# Nanobody swaps at the surface of endoribonuclease YbeY

An aspartate on a strand of endoribonuclease YbeY, from 16SrXII, places a negative charge in a site rich in aromatic side chains. The binder is a 112-residue nanobody. All structures and binding outcomes here are computed, and none comes from an assay.

Target sequence: MKIQIHNHTSFKIDSYQQLLIQLFSQIKENNQMHLVFVTKEKIKQLNTFFRKKNFVTDVLSFPNEFSFNPNLKDDSLGDVFICFEQAQLQAQKLLHSLEREIAFLVVHGFLHLKGYQHNNEEELEKMIHLQEKILKKINLERKK

Starting binder: EVQLVESGGGLVQAGGSLRLSCVASGITLGNNKLAWYRQPPGNERDWVATIMGEVSLEADSVKGRFTVSRDNAKNTLYLQMNSLEPEDTATYYCWDGKYDIWGQGTLVTVSS

The predicted pose of the binder on its target:
Amino acid sequence: MKIQIHNHTSFKIDSYQQLLIQLFSQIKENNQMHLVFVTKEKIKQLNTFFRKKNFVTDVLSFPNEFSFNPNLKDDSLGDVFICFEQAQLQAQKLLHSLEREIAFLVVHGFLHLKGYQHNNEEELEKMIHLQEKILKKINLERKK
Amino acid sequence: EVQLVESGGGLVQAGGSLRLSCVASGITLGNNKLAWYRQPPGNERDWVATIMGEVSLEADSVKGRFTVSRDNAKNTLYLQMNSLEPEDTATYYCWDGKYDIWGQGTLVTVSS
């Protein structure tokens, strides 16, 4: 699967970009997505404008809701926004690598673009299983 | 009637600049996901730039040369195109992602 990665922060993301390109190259999906790294200030603005929530969050997913258009070269599933600073904080709190935290949030956002939900326990279990299966492709799965 | 109307296209020499406008009527652009697409002659429409709230994204082929912006007072989406190259030749379309509405396009021709 192709991903377009945009850095709207001052942080160096080169290693995470390489990791994510490697991960998504192993996913069988003809469509692509946009991945955008943003600051706390920017993700709070998006959360306010589009979700009416006045706080920093870790990830926002905006699926493209419209049917296939044969005249479009852009076959994007939508946009996933990652707050880099919030990912740093969460990796520290959860005692795992920043690489795992970023990959987890990106995969979570990707599954939302694919239409996965977690409105009930069965859906949540399926989504968690898929996330960990995908993360295993780069040895970033949950270790117990 | 709900309409998006592009303007500002034309013939320009390589290295030149153009500013495209997309004026909405019948709807308010607001903070909608808005985008510019372009269709080169004989090709599919391709993504150029998106604005969502205060966040803008540009395709790699136009990054640093094109800037997307919005003026809510004029209900208008803009595309500032600098350092134009012949491969930028296309019909440019604006799109409102909330309503899935397209303009009719404006032609940009960049001569070498």

Numbering is sequential along each chain and follows no antibody scheme. The aspartate, target D79, initially pairs with binder K33, while the nanobody's CDR loops and framework cover the surrounding surface. Swaps always refer to the binder, and each design builds on the running best, initially the starting binder.

## G53R, G97L, Y99N

The predicted effect of these swaps on binding is strongly unfavorable. CDR2 residue G53 grazes target F49 and F50, and CDR3 residues G97 and Y99 graze target F66. The variant has no reliable pose; replacing two glycines may crowd or strain the loops.

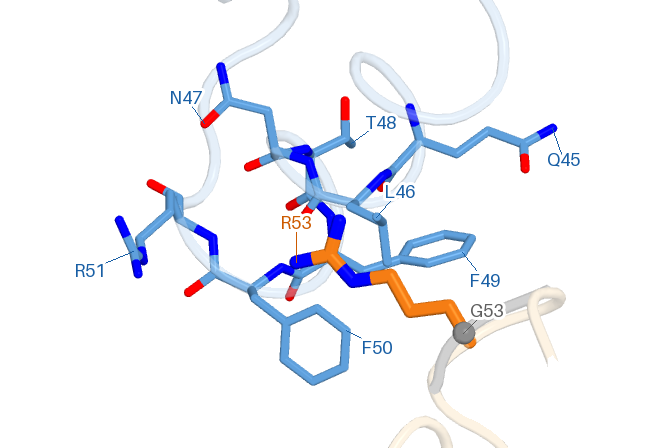
G53R is overlaid on the earlier pose near target L46, F49 and F50, with the old side chain gray, the new one orange and target residues blue. Only one of the repeated predictions is pictured each time, with dashes for its possible hydrogen bonds; the text follows the consensus of the predictions, so the two can differ.

## N31Y, K33L

These CDR1 swaps leave predicted affinity about as it is. Position 31 loses target F49. Leucine gives up K33's hydrogen bond to target N64 and salt bridge to D79, resting against H34 and D79 in a different pose. The starting binder is kept.

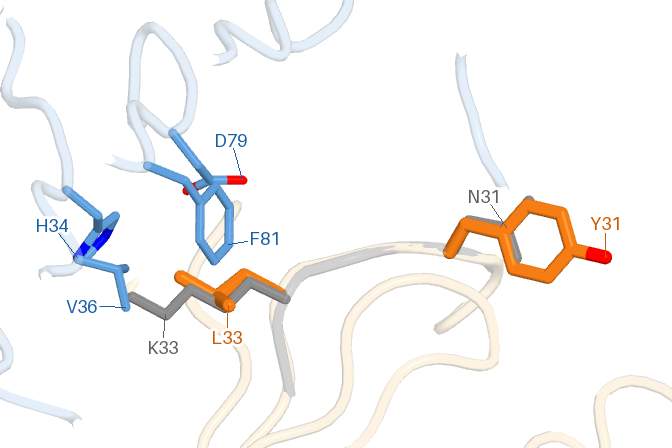
K33L and N31Y are shown with target H34, V36, D79 and F81, the old binder overlaid on the new pose.

## W95K, K98V

This CDR3 pair yields a binder predicted to grip far less firmly. W95 lies against target F66, which K98 only brushes. No dependable pose emerges, possibly because lysine poorly replaces an aromatic partner for phenylalanine.

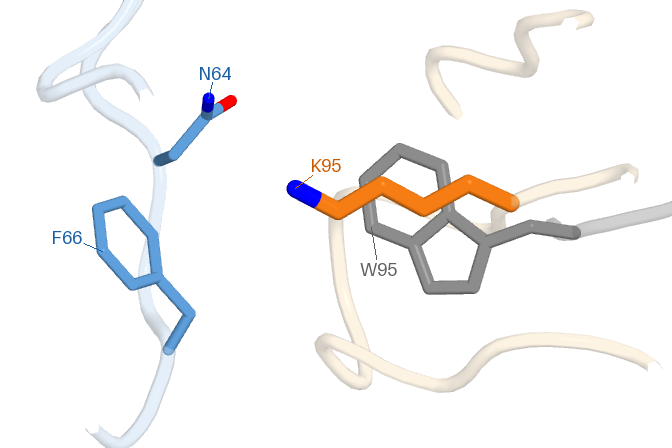
W95K is shown with target N64 and F66.

## L57D, E58N

With these CDR2 swaps, the modelled interaction is much weaker than that of the running best. L57 covers target H6, H8 and V36, while E58 skims H6. The variant cannot be placed confidently, and burying a carboxylate against valine is plausibly costly.

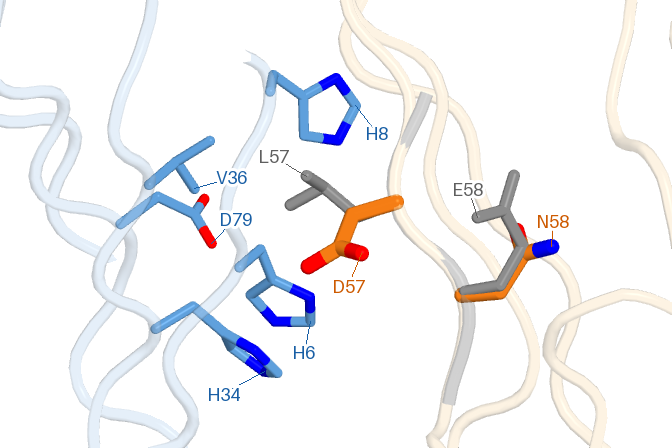
L57D and E58N are overlaid on the earlier pose near target H6, H8 and V36.

## M52L, W95M, D100L

The computed effect on binding is unfavorable. L52 keeps methionine's contacts with target F50 and F62 but loses F81. M95 finds no steady partner, and position 100 moves from target F66 to E65. Reduced aromatic packing may outweigh a new hydrogen bond between binder E54 and target Q45.

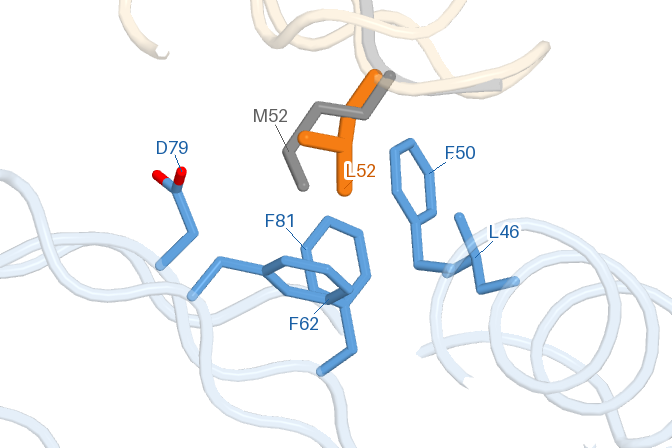
M52L is shown with target F50, F62 and F81.

## N31T, V55W, D100F

These swaps sharply weaken predicted affinity. The original residues meet target F49, K42 and L46, and F66, respectively. No credible pose remains, and tryptophan may be too bulky for valine's place in CDR2.

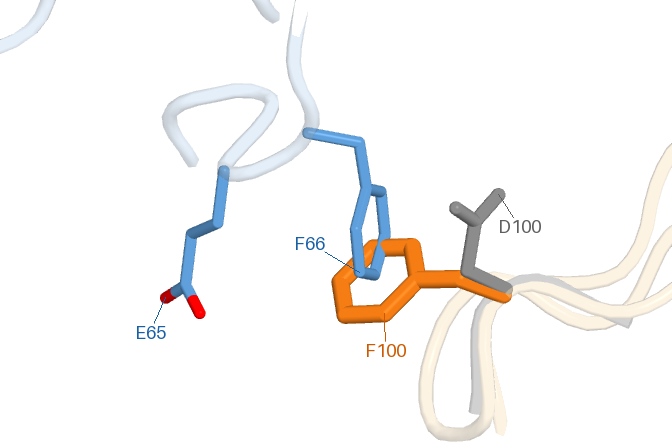
D100F is overlaid on the earlier pose near target E65 and F66.

## M52L, G53L, E54M

This CDR2 variant is expected to hold the target far less firmly. M52 spans three target phenylalanines, while G53 and E54 make only glancing contacts. Its placement is uncertain, so added hydrophobicity offers no evident benefit.

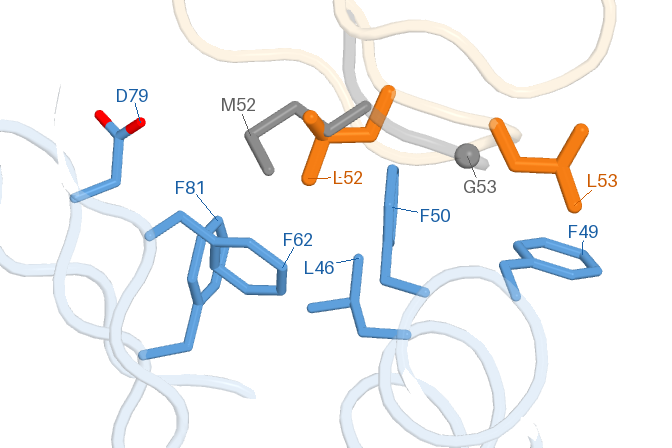
M52L and G53L are overlaid on the earlier pose near target F49, F50, F62 and F81.

## G30D, E54G

Carrying these swaps, the binder forms a stronger predicted interaction and becomes the running best. CDR1 position 30 has no steady contact before or after. Position 54 still brushes target K42 but leaves Q45. Binder V55 gains target H8, and L57 trades H8 for H34. Glycine may let CDR2 settle better, although neither swap is isolated.

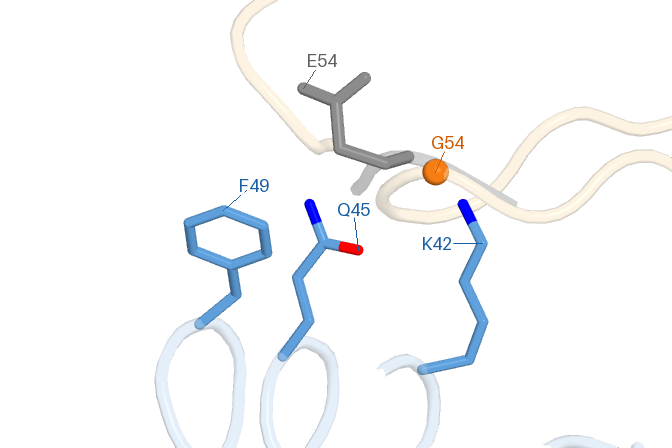
E54G is shown with target K42, Q45 and F49.

## N31Q, G53R, L57N

The predicted effect is strongly unfavorable, with no reliable pose. In the running best, N31 meets target F49, G53 grazes L46 and F50, and L57 covers H6, H34 and V36. Bulk at 53 or polarity at 57 could be responsible.

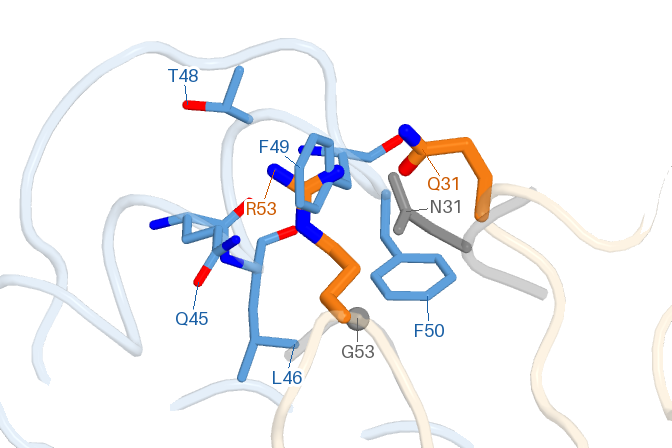
G53R and N31Q are overlaid on the earlier pose near target L46, F49 and F50.

## V55W, S56Y, D100Q

Computed affinity falls steeply. Binder V55 fits among target H8, K42, L46 and F81, the S56 backbone hydrogen-bonds to H8, and D100 meets F66. The variant's position is unresolved; two adjacent large rings may overfill the CDR2 contact.

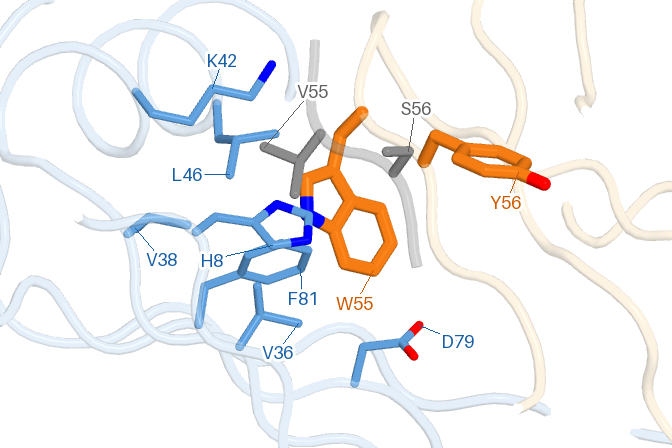
V55W and S56Y are shown with target H8, K42, L46 and F81.

## G53I, V55W, D100G

The resulting binder has a much looser predicted grip and no dependable pose. The swaps enlarge two residues beside target L46 and remove a side chain from target F66. Crowding is again plausible, though V55W is never tested alone.

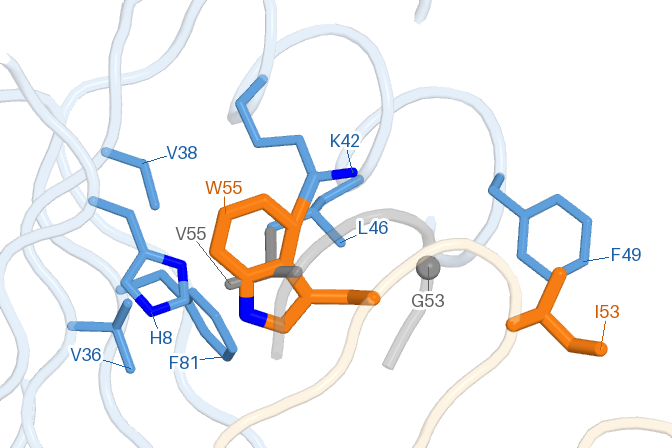
V55W and G53I are shown with target H8, K42, L46 and F81.

## N31D, M52R, D100N

The modelled interaction is stronger, and this design becomes the running best. R52 retains target F50, F62 and F81 and adds a salt bridge to D79. Arginine seems suited here because its long chain can lie against rings while its tip pairs with the acid.

Binder K33 switches its salt bridge from target D79 to E65. D31 keeps target F49, which binder N32 also gains, while N100 only brushes F66. In the framework, W47 gains a backbone hydrogen bond with target K73, as Y37 loses L72 and E44 loses K73. The three swaps share the credit.

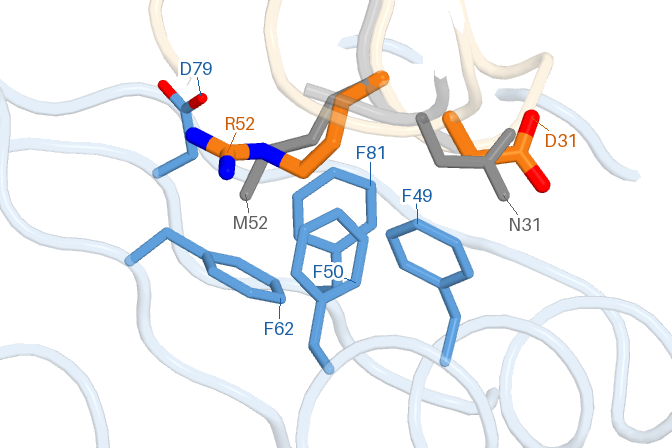
M52R and N31D are shown with target F49, F50, F62, D79 and F81.

## R52E, G53T

The computed effect on binding is severely unfavorable, and no credible pose remains. Glutamate replaces the partner of target D79 with a like charge, suggesting repulsion. Threonine may also disturb the backbone hydrogen bond that G53 now makes to target K42.

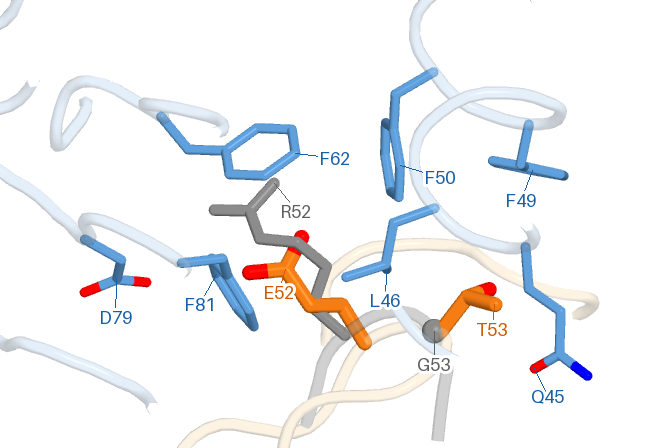
R52E and G53T are overlaid on the earlier pose near target F50, F62, D79 and F81.

## R52M, G54E

These reversions greatly weaken predicted affinity. M52 keeps all three target phenylalanines but cannot pair with D79, so binder K33 returns there from E65. Binder N32 loses target F49. A new salt bridge from E54 to target K42 apparently does not compensate.

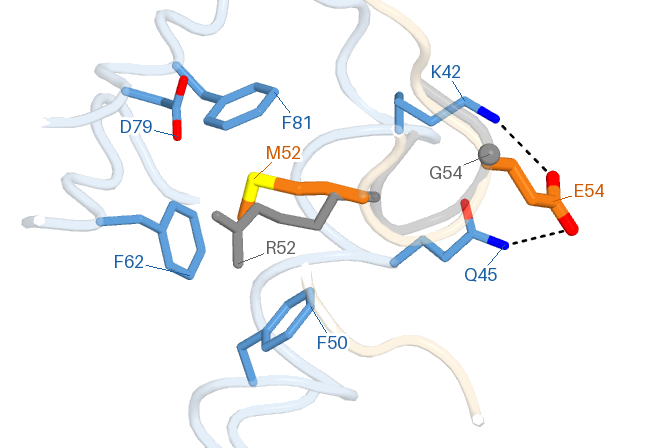
R52M and G54E are shown with target K42, F50, F62, D79 and F81.

## S56N, A59I, N100D

This design is expected to grip far less firmly. The S56 backbone bonds to target H8, while A59 and N100 only skim target Q4 and F66. The variant lacks a reliable pose, which these modest contacts do not explain.

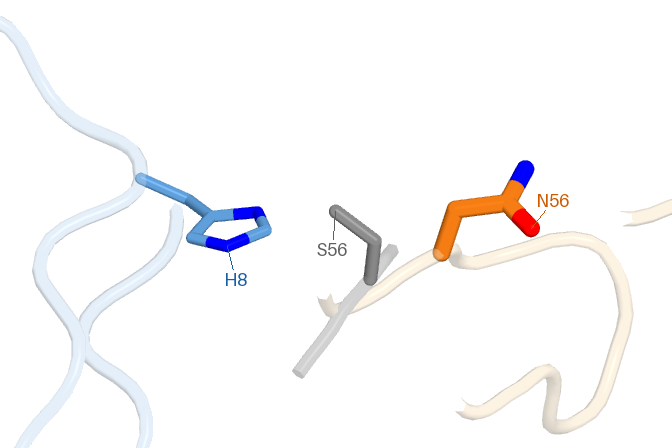
S56N is shown with target H8.

## D31N, R52M, G54E

With these reversions, the predicted interaction is much weaker. The pose shifts, leaving N31 grazing target F49 and F50, and E54 against F49. M52 keeps the aromatic contacts, but binder K33 again leaves target E65 for D79. The repeated loss supports R52 and G54 as a pair without separating them.

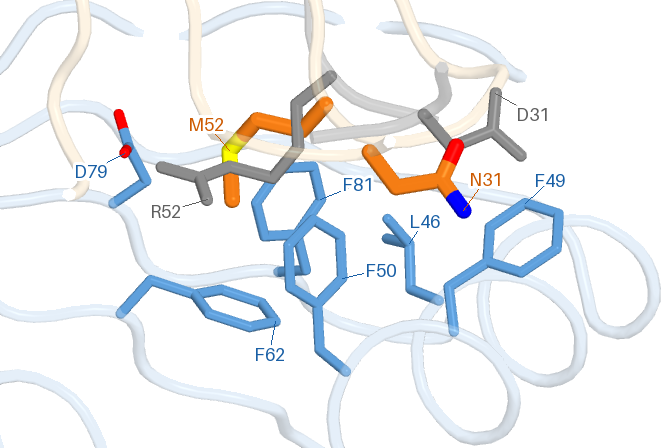
R52M and D31N are shown with target F49, F50, F62, D79 and F81.

## D31P, N32T, N100R

The modelled effect is strongly unfavorable. P31 stays on target F49, position 32 moves from F49 to F50, and R100 reaches F68. Binder Y37 loses target F66, and W47 loses D74 and its backbone bond with K73. The new loop contacts may come at the framework's expense.

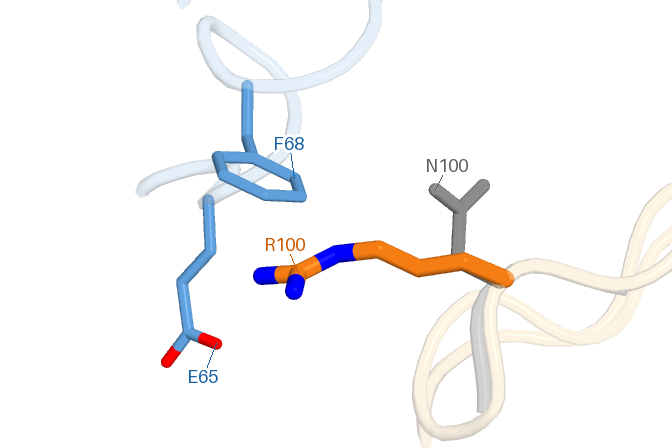
N100R is shown with target E65 and F68, the old binder overlaid on the new pose.

## N32Y, W95Y

These swaps lower predicted affinity. Position 32 moves from target F49 to F50. W95 lies against target E65 and F66, whereas the smaller tyrosine only brushes F66. The salt bridge from binder K33 to E65 and the W47 backbone bond also disappear, perhaps outweighing gains at target N71 and L72.

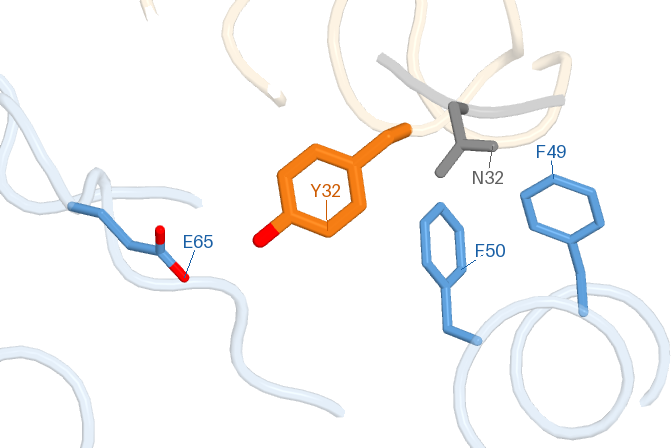
N32Y is shown with target F49, F50 and E65.

## The resulting binder and its site

The best design overall carries G30D, N31D, M52R, E54G and D100N. It is predicted to bind far better than the starting binder, with a confidently modelled interface.

Final binder: EVQLVESGGGLVQAGGSLRLSCVASGITLDDNKLAWYRQPPGNERDWVATIRGGVSLEADSVKGRFTVSRDNAKNTLYLQMNSLEPEDTATYYCWDGKYNIWGQGTLVTVSS

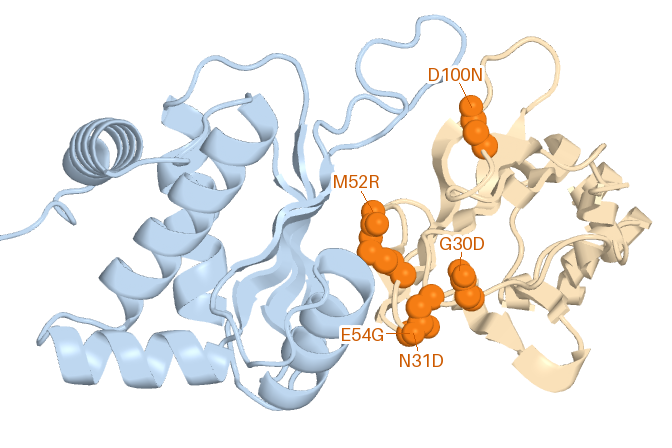
The final complex shows the target in pale blue, the binder in pale orange and side chains that differ from the start as orange spheres.

The predictions favor a long, positive side chain at binder position 52 that packs against target F50, F62 and F81 while pairing with D79, leaving K33 free for E65. The rest of CDR2 appears to need glycines at 53 and 54, a compact hydrophobic residue at 55, serine at 56 with its backbone bonded to target H8, and leucine at 57 over H6, H34 and V36.

Elsewhere, they favor small polar residues at 31 and 32 against target F49, tryptophan at 95 against E65 and F66, and intact framework contacts from Y37, R45, D46 and W47 to the target's L72–D74 loop. They disfavor designs with a side chain at 53, tryptophan at 55, an acid at 52, a polar residue at 57 or a replacement for W95. Every design combines swaps, so each single-position preference remains an inference.